Side-chain substitutions in a nanobody modelled against an anti-sigma factor antagonist

The target was an anti-sigma factor antagonist from Streptomycetaceae, with the sequence MIVRLDGAVDLEDRHPLQQALARVVQSRPPRLIVDLTGLAFCHSVCLNALLTARRRARAVGVEMVLAAPPPQTRRVLEITGADEVFTICSDVRSALADTCPPHSP

The starting nanobody, numbered sequentially rather than by an antibody convention, was QVQLQESGGGLVQAGGSLRLSCAASGSSFIFDLMGWYRQAPGKQREFVAISIEDFTNAAGSVKGRFTISRDNAKNTVYLQMNSLEPEDTAVYYCNVLFKRQFYWGQGTQVTVSA

Modelled complex:
Amino acid sequence: MIVRLDGAVDLEDRHPLQQALARVVQSRPPRLIVDLTGLAFCHSVCLNALLTARRRARAVGVEMVLAAPPPQTRRVLEITGADEVFTICSDVRSALADTCPPHSP
Amino acid sequence: QVQLQESGGGLVQAGGSLRLSCAASGSSFIFDLMGWYRQAPGKQREFVAISIEDFTNAAGSVKGRFTISRDNAKNTVYLQMNSLEPEDTAVYYCNVLFKRQFYWGQGTQVTVSA
């Protein structure tokens, strides 16, 4: 299953993203691919929503992958150490084919 | 103006413990990511631990020895460092991701002697 995140997530919308990802995880797809292609920046609200979804996915055996983070979003993931927590693929095609490296390094 | 001030560093023998504090000011950071990082001489700054709301995580090299926590009433994040090793010697920095920008403290020196 693929979920695409678009635009910049602002603080005033901090729970709608969490709720949307929770519904997807509750459907228990074998794999959840979060397409970050349209997410120019991932600040604390976005990062918390992704981490919450990962915790829920792990609890029910859903494999979660982040795909195609734009440069500034990738920088946030690296600075925060979230790239050590998530499986990150450089593109959606690799995430779909399950051929992306498990490390960043 | 967002400001961060680390404290609690010092000299400690291997096997010892320290608790670092990072007092934040200029806003409330209840929903914002705060983290601890370190930079040893001649090395790049590396991730140590993060805290965001009820989520925490620590780098594999310190997992089980270092624990991040926060006190939102004091606008403060902590790093409890146990079983310290000489390899933990570094300047420790805290940060916050607020809006679209990282803010960094000035750092506190931790030195672990053999």

All structures and effects on binding were computed, not measured.

Round 1 changed binder Asp32 to Glu in CDR1 and Ile52 to Val in CDR2. Asp32 had grazed target Ser44, and Ile52 had packed against the helical target residues Ser44 and Asn48. Relative to the starting design, the pair was likely detrimental to binding, and the start remained the current lead. Both new residues kept the same partners, so the contacts did not explain the decline, although the smaller valine may have fitted less snugly.

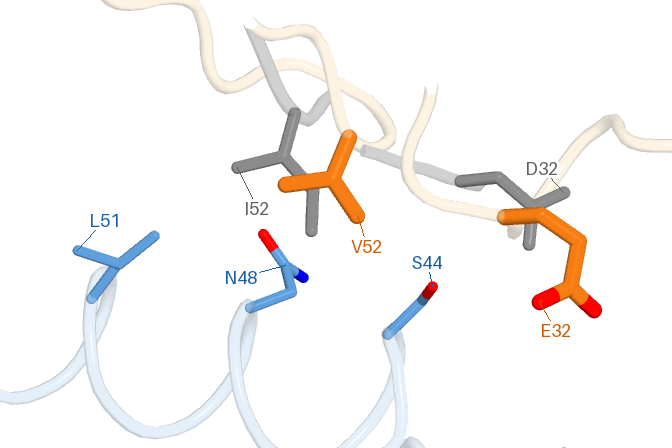
Ile52 to Val and Asp32 to Glu near target Ser44, Asn48 and Leu51, with old side chains in gray, new ones in orange and target residues in blue. In every panel, a dashed line is a polar contact in that particular model; a bond that most other predictions lack is treated as absent in the text.

Round 2 changed binder Phe31 to Glu in CDR1 and Phe55 to Tyr in CDR2. These rings had rested on target Arg14 and Leu51, respectively. Introducing the pair sharply lowered the predicted affinity. The variant could not be placed reliably on the target. Glutamate could in principle pair with arginine, but it lacks a broad packing face, and the tyrosine hydroxyl may have suited the nonpolar leucine poorly.

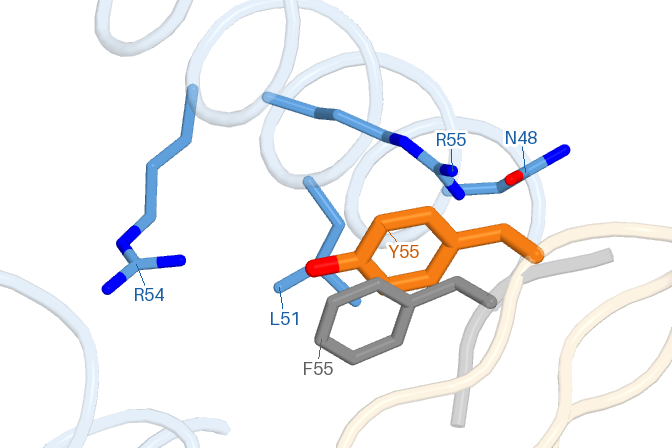
Phe55 to Tyr, with target Asn48, Leu51, Arg54 and Arg55.

Round 3 combined binder Ile52 to Val with Phe102 to His in CDR3. Ile52 had lain against target Ser44 and Asn48, while Phe102 had covered a helical patch of target Val76, Ile79 and Thr80. Much weaker binding was computed, with no dependable bound arrangement. A smaller, polar ring was plausibly a poor match for that largely hydrophobic patch, though the valine may have contributed.

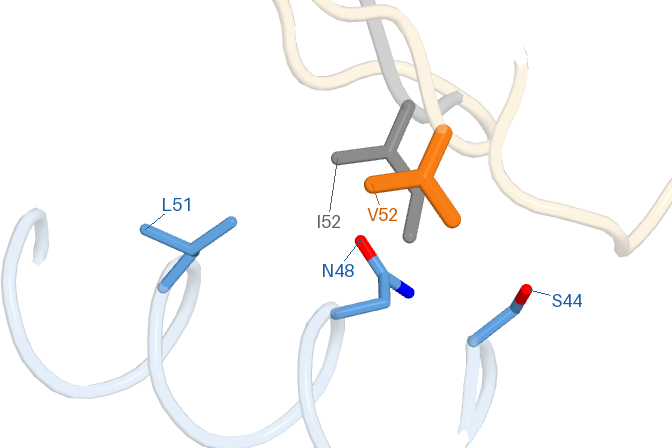
Ile52 to Val, with target Ser44, Asn48 and Leu51.

Round 4 changed binder Phe31, which had packed on target Arg14, to Tyr. The variant's affinity probably stayed level with that of the current lead, and the substitution was not kept. Tyrosine maintained the contact with Arg14 and also reached target Leu11. The retained aromatic ring apparently did the same job, with no evident gain from the hydroxyl.

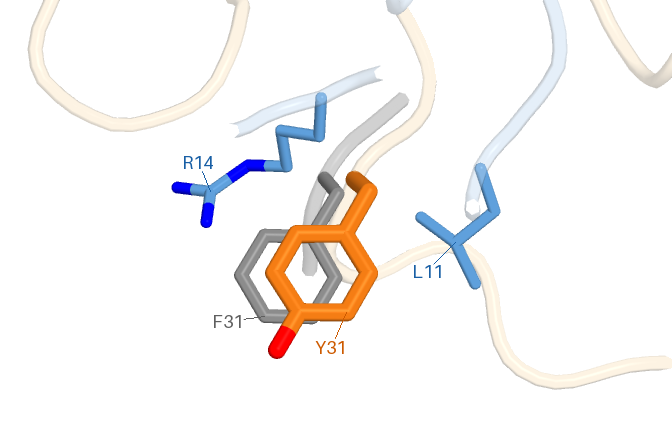
Phe31 to Tyr, with target Leu11 and Arg14.

Round 5 changed binder Leu97 to Phe and Phe102 to Gly, both in CDR3. Leu97 had packed on the target loop residues Phe41 and His43 and made a backbone hydrogen bond to target Ser44, while Phe102 had covered target Val76, Ile79 and Thr80. The pair was likely very detrimental to binding. No convincing complex emerged. Glycine left no side chain to cover the hydrophobic patch, and the ring at 97 may have fitted differently from leucine, but the effects could not be separated.

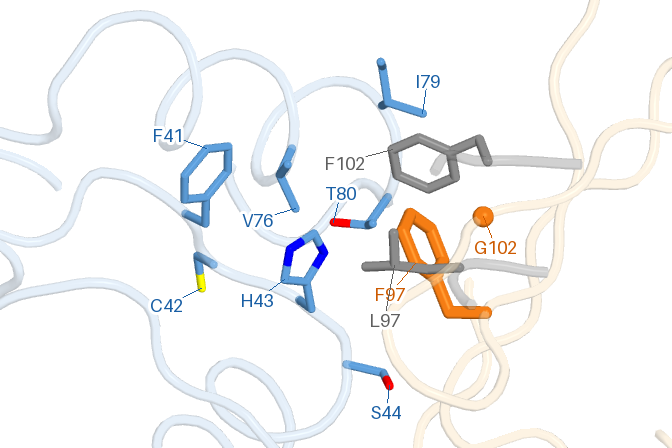
Leu97 to Phe and Phe102 to Gly, with target Phe41, Cys42, His43, Ser44, Val76, Ile79 and Thr80.

Round 6 changed binder Ala59 to His in CDR2 and Leu97 to His. Ala59 had only brushed target Glu84, whereas Leu97 had engaged target Phe41, His43 and Ser44. Introducing the two histidines greatly reduced the modelled affinity and left the binder's position uncertain. Losing leucine's nonpolar packing was a plausible cause, although added bulk at 59 could not be excluded.

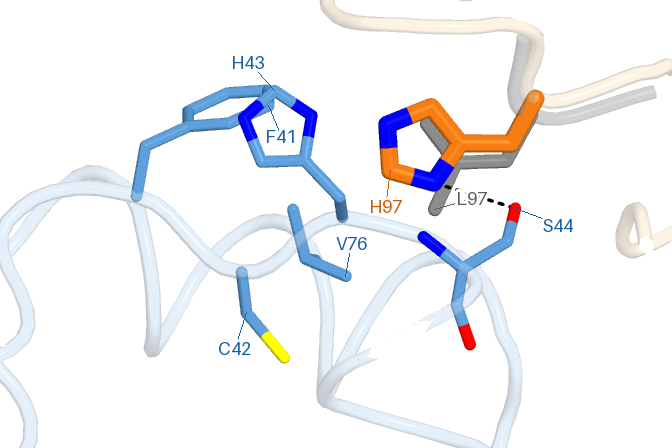
Leu97 to His, with target Phe41, Cys42, His43, Ser44 and Val76.

Round 7 changed binder Asn57 to Gln in CDR2, where the asparagine had made only slight contact with target Val85. Computed binding was essentially unaltered, and the current lead was retained. The longer glutamine did pack on Val85, but a polar amide may have had little to gain beside a nonpolar side chain.

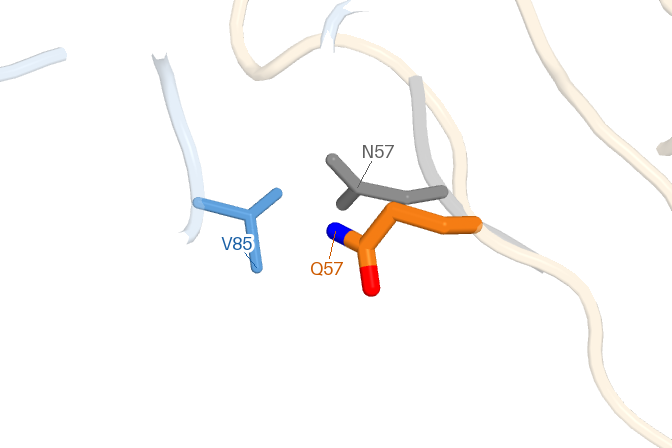
Asn57 to Gln, with target Val85.

Round 8 changed binder Phe55 to Trp and Leu97 to Asn. Phe55 had rested on target Leu51, and Leu97 had met target Phe41, His43 and Ser44. The variant's affinity probably sank far below that of the current lead, and its placement was unreliable. Asparagine is close to leucine in size but polar, which may have spoiled the packing, and tryptophan may have been too bulky beside Leu51.

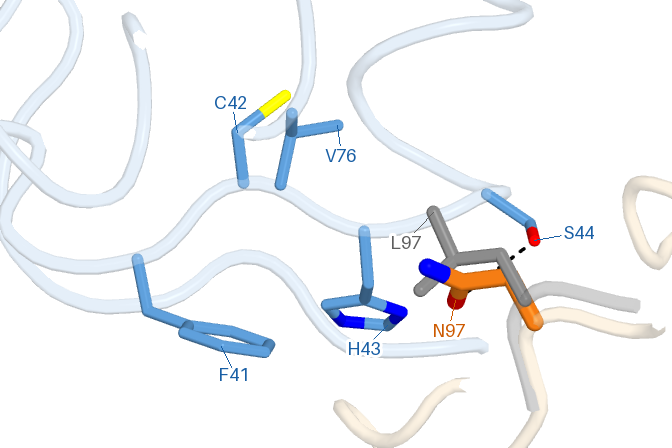
Leu97 to Asn, with target Phe41, Cys42, His43, Ser44 and Val76.

Round 9 changed binder Phe31 to Ile and Leu97 to Ala. The former had packed on target Arg14, and the latter on target Phe41 and His43 beside its backbone bond to Ser44. These substitutions were predicted to be highly detrimental, and no trustworthy pose resulted. Both positions stayed nonpolar but became smaller, which suggested that size and shape mattered as well as hydrophobicity at one or both.

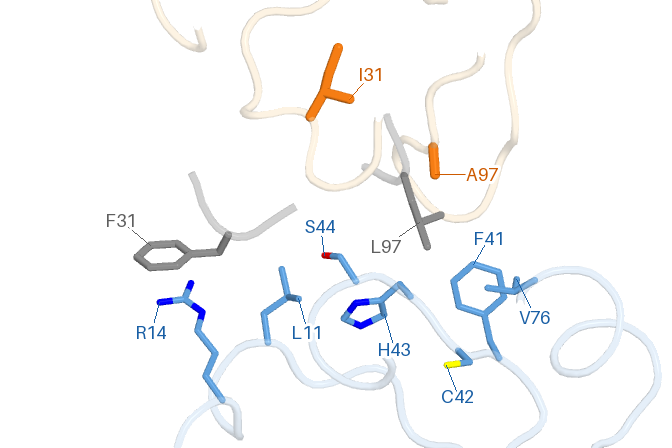
Leu97 to Ala and Phe31 to Ile, with target Leu11, Arg14, Phe41, Cys42, His43, Ser44 and Val76.

Round 10 changed binder Leu33 to Glu in CDR1. The leucine had packed on target Thr80 and formed a backbone hydrogen bond to target Ser44. Introducing glutamate lowered the expected affinity severely, with no well-defined complex. Because glutamate can offer the same backbone bond, the side chain was the likely cause: a charge here would probably be partly buried without a partner.

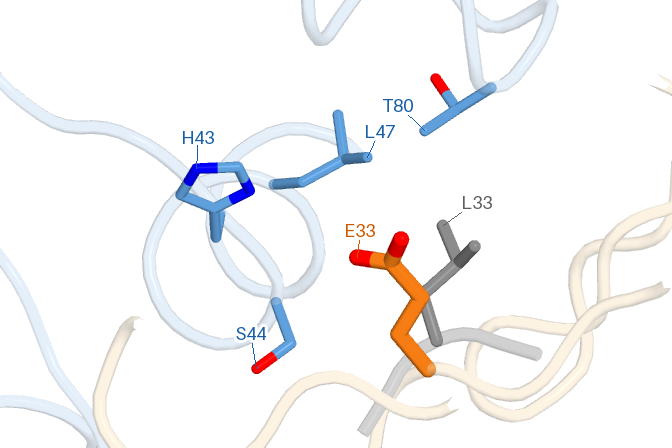
Leu33 to Glu, with target His43, Ser44, Leu47 and Thr80.

Round 11 changed binder Phe31, the ring lying against target Arg14, to Leu. Weaker binding was computed, and the variant's pose was uncertain. Since tyrosine had been tolerated and leucine was not, this position appeared to favor a flat aromatic face, which can lie along an arginine side chain and interact with its positive charge.

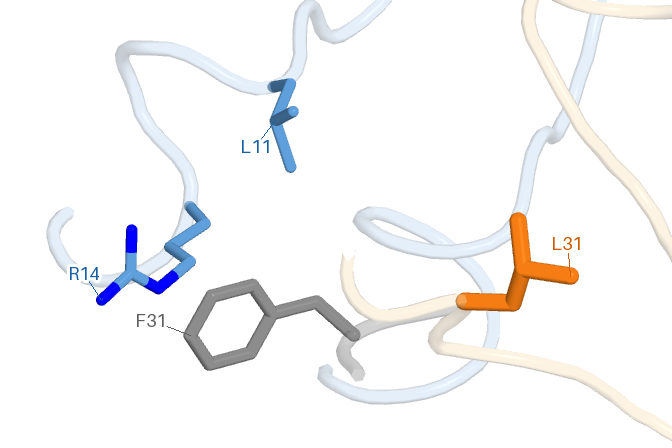
Phe31 to Leu, with the variant laid onto the earlier design's pose beside target Leu11 and Arg14.

Round 12 changed binder Lys99 to Ser and Phe102 to Gly in CDR3. Lys99 had skimmed target Phe41 and His43, while Phe102 had packed on target Val76, Ile79 and Thr80. The variant's affinity probably fell well below that of the current lead, and no reliable binding mode was found. Removal of the ring was the more plausible cause, given how little the lysine touched, although Phe102 was never changed alone.

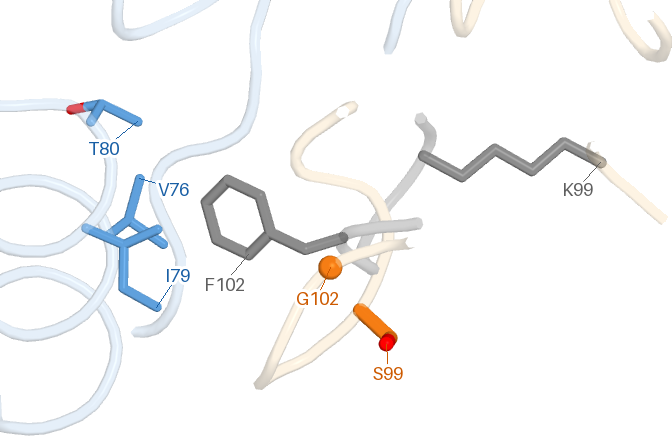
Phe102 to Gly and Lys99 to Ser, with the variant laid onto the earlier design's pose beside target Val76, Ile79 and Thr80.

Round 13 changed binder Lys99, with its marginal contact to target Phe41 and His43, to Gly. The substitution was likely beneficial for binding, and this variant became the current lead. Glycine touched the same residues just as lightly, so the contacts did not account for the gain. Its backbone freedom may have helped the CDR3 loop turn more comfortably.

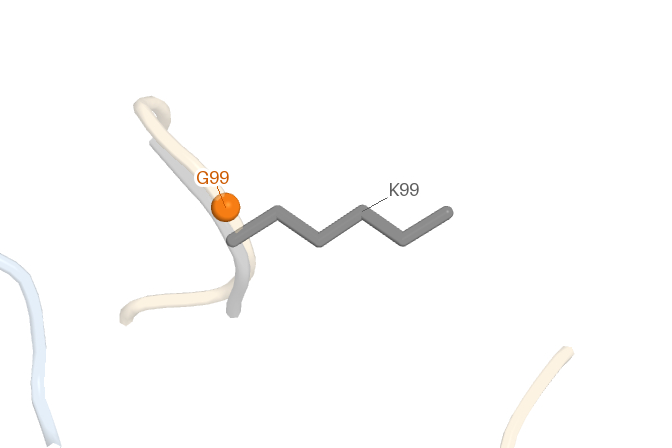
Lys99 to Gly, with no target residue close enough to be drawn.

Round 14 changed binder Phe55 to Ile and Thr56 to Val in CDR2. Phe55 had packed on target Leu51, and Thr56 had had no consistent target contact. Introducing the pair raised the predicted affinity, and both were carried forward with Gly99. Ile55 packed on target Leu51 and Arg55, while Val56 remained out of steady contact. A hydrogen bond from the binder's framework Tyr37 to the backbone of target Ile79 was lost. The compact, branched isoleucine may have fitted the helix better than a ring, but valine could also have helped by shaping the loop.

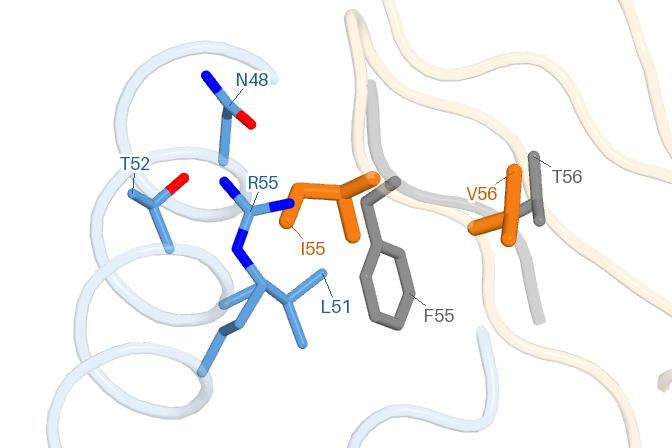
Phe55 to Ile and Thr56 to Val, with target Asn48, Leu51, Thr52 and Arg55.

Round 15 changed binder Phe31 to Thr and, in CDR2, Ile50 to Val. In the current lead, Phe31 had packed on target Leu11 and Arg14, and Ile50 on target Thr80. Far weaker binding was computed. Val50 still met Thr80, but Thr31 made no lasting contact. Binder Leu33 lost its bond to target Ser44, Asp54 its salt bridge to target Arg55, and Leu97 its packing on target His43. Binder Tyr37 gained hydrogen bonds to the backbone of target Glu78 and Ile79, and Ile52 reached target Leu47. The nanobody thus appeared to have shifted, possibly for want of the ring at 31.

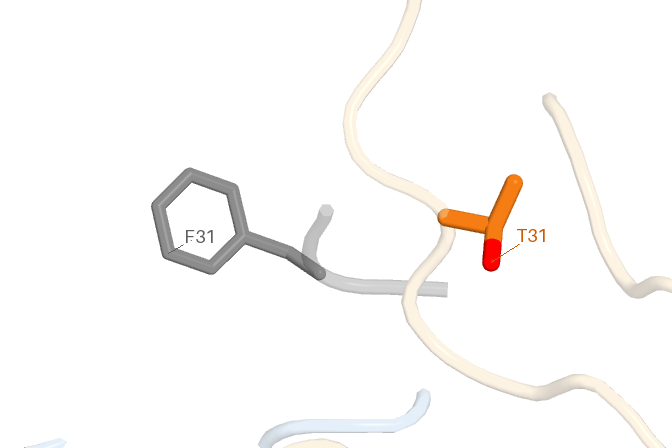
Phe31 to Thr, with the old binder laid onto the new pose and no target residue close enough to be drawn.

Round 16 changed binder Glu53 to Gly in CDR2. The glutamate had formed a salt bridge with target Arg14 and had both packed on and hydrogen-bonded to target Asn48. The variant's affinity probably dropped below that of the current lead. Glycine only grazed Asn48, and although the bond from binder Tyr37 to target Ile79 returned, it apparently did not compensate for the lost polar interactions.

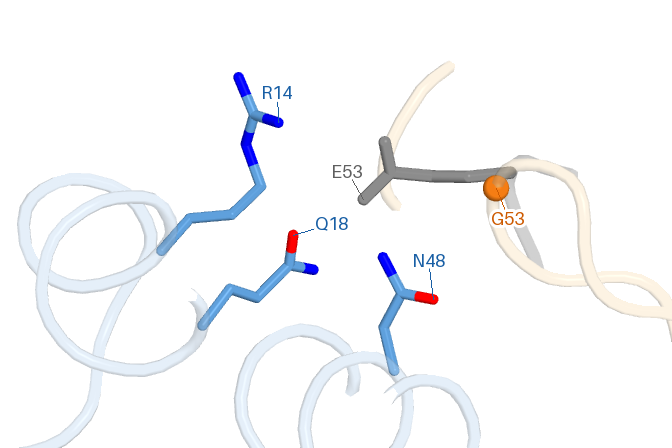
Glu53 to Gly, with target Arg14, Gln18 and Asn48.

Round 17 changed binder Asp32 to Asn and Ile52 to Lys. Asp32 had lightly touched target Ser44, and Ile52 had packed on target Ser44 and Asn48. The pair was expected to be strongly detrimental to binding, and no credible pose was obtained. A long, charged lysine probably fitted poorly where isoleucine had sat against the helix, though losing the negative charge at 32 may also have mattered.

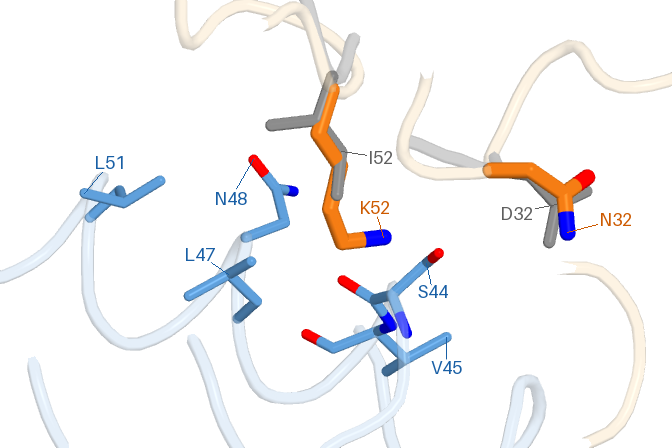
Ile52 to Lys and Asp32 to Asn, with the variant laid onto the earlier design's pose beside target Ser44, Val45, Leu47, Asn48 and Leu51.

Round 18 changed binder Ile52 to Asn and Asp54 to Tyr in CDR2. Ile52 had rested on target Ser44 and Asn48, and Asp54 had formed a salt bridge with target Arg55. Introducing both cut the predicted affinity steeply and left the complex poorly defined. The variant gave up a nonpolar packing group and a complementary charge together, and either loss could have been responsible.

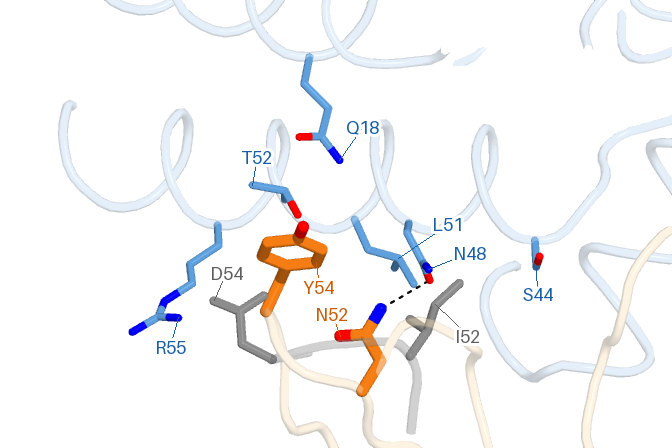
Asp54 to Tyr and Ile52 to Asn, with target Gln18, Ser44, Asn48, Leu51, Thr52 and Arg55.

Round 19 changed binder Asn57 to Leu in CDR2 and Arg100 to Tyr in CDR3. Asn57 had brushed target Gly81 and Val85. Arg100 had packed on target Phe41, without the salt bridge to target Asp10 seen in the starting design. Tighter binding was computed, and the variant became the current lead. Leu57 packed on target Leu51 and Val85. Tyr100 packed on target Phe41, Cys42 and His43 and hydrogen-bonded to the backbone of target Val9, while binder Leu97 no longer packed on Phe41 or His43. Leucine plausibly supplied the nonpolar surface that glutamine had lacked, and tyrosine offered the target loops both a ring and a hydroxyl, but their contributions were not separated.

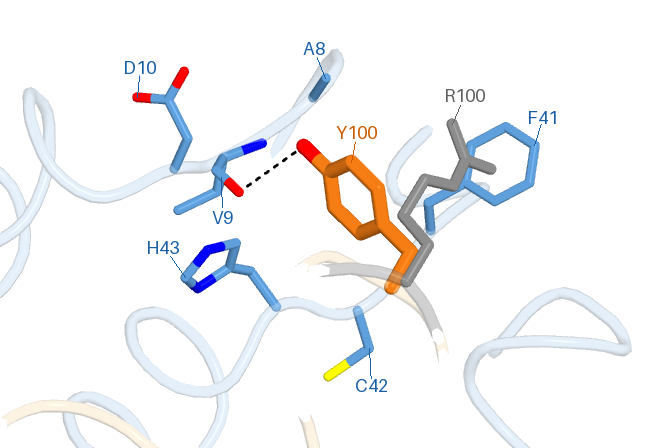
Arg100 to Tyr, with target Ala8, Val9, Asp10, Phe41, Cys42 and His43.

The best design overall carried Phe55 to Ile, Thr56 to Val, Asn57 to Leu, Lys99 to Gly and Arg100 to Tyr. It was predicted to bind far better than the start, with a confidently modelled interface. Its sequence was QVQLQESGGGLVQAGGSLRLSCAASGSSFIFDLMGWYRQAPGKQREFVAISIEDIVLAAGSVKGRFTISRDNAKNTVYLQMNSLEPEDTAVYYCNVLFGYQFYWGQGTQVTVSA

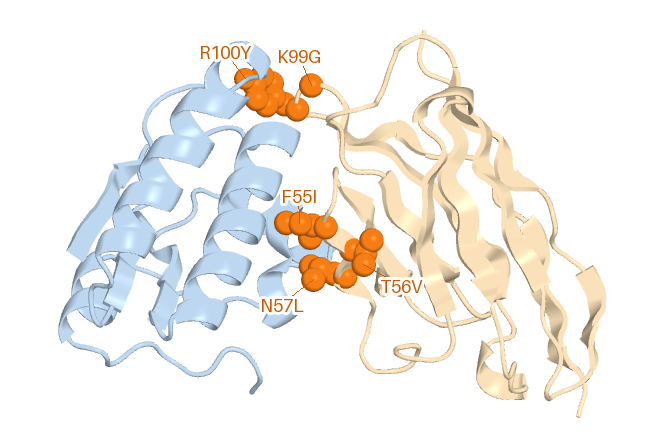
The whole final complex, with the target in pale blue, the binder in pale orange and side chains that differ from the start as orange spheres.

Overall, the predictions favored nonpolar coverage of the target's helices. Binder Phe102, Leu33 and Ile50, with framework Tyr37, Phe47 and Trp104, covered the patch around target Val76, Ile79 and Thr80. Binder Ile52 lay against target Ser44 and Asn48, and the aliphatic Ile55 and Leu57 met target Leu51, with Leu57 also reaching Val85. Aromatic rings were favored at binder position 31, beside target Leu11 and Arg14, and, as part of a paired change, at 100, beside the target's Phe41 to His43 loop. Glycine was preferred to lysine at binder position 99.

The favored polar anchors were binder Glu53 with target Arg14 and Asn48, binder Asp54 with target Arg55, and backbone bonds from binder Leu33 and Leu97 to target Ser44. The Tyr37 hydrogen bond appeared dispensable. The predictions argued against a negative charge at binder position 33, a nonaromatic residue at 31 and removal of the side chain at 53. Every variant that replaced binder Ile52, Leu97 or Phe102 also fared worse, so the predictions favored keeping these residues, although each was changed only alongside another substitution.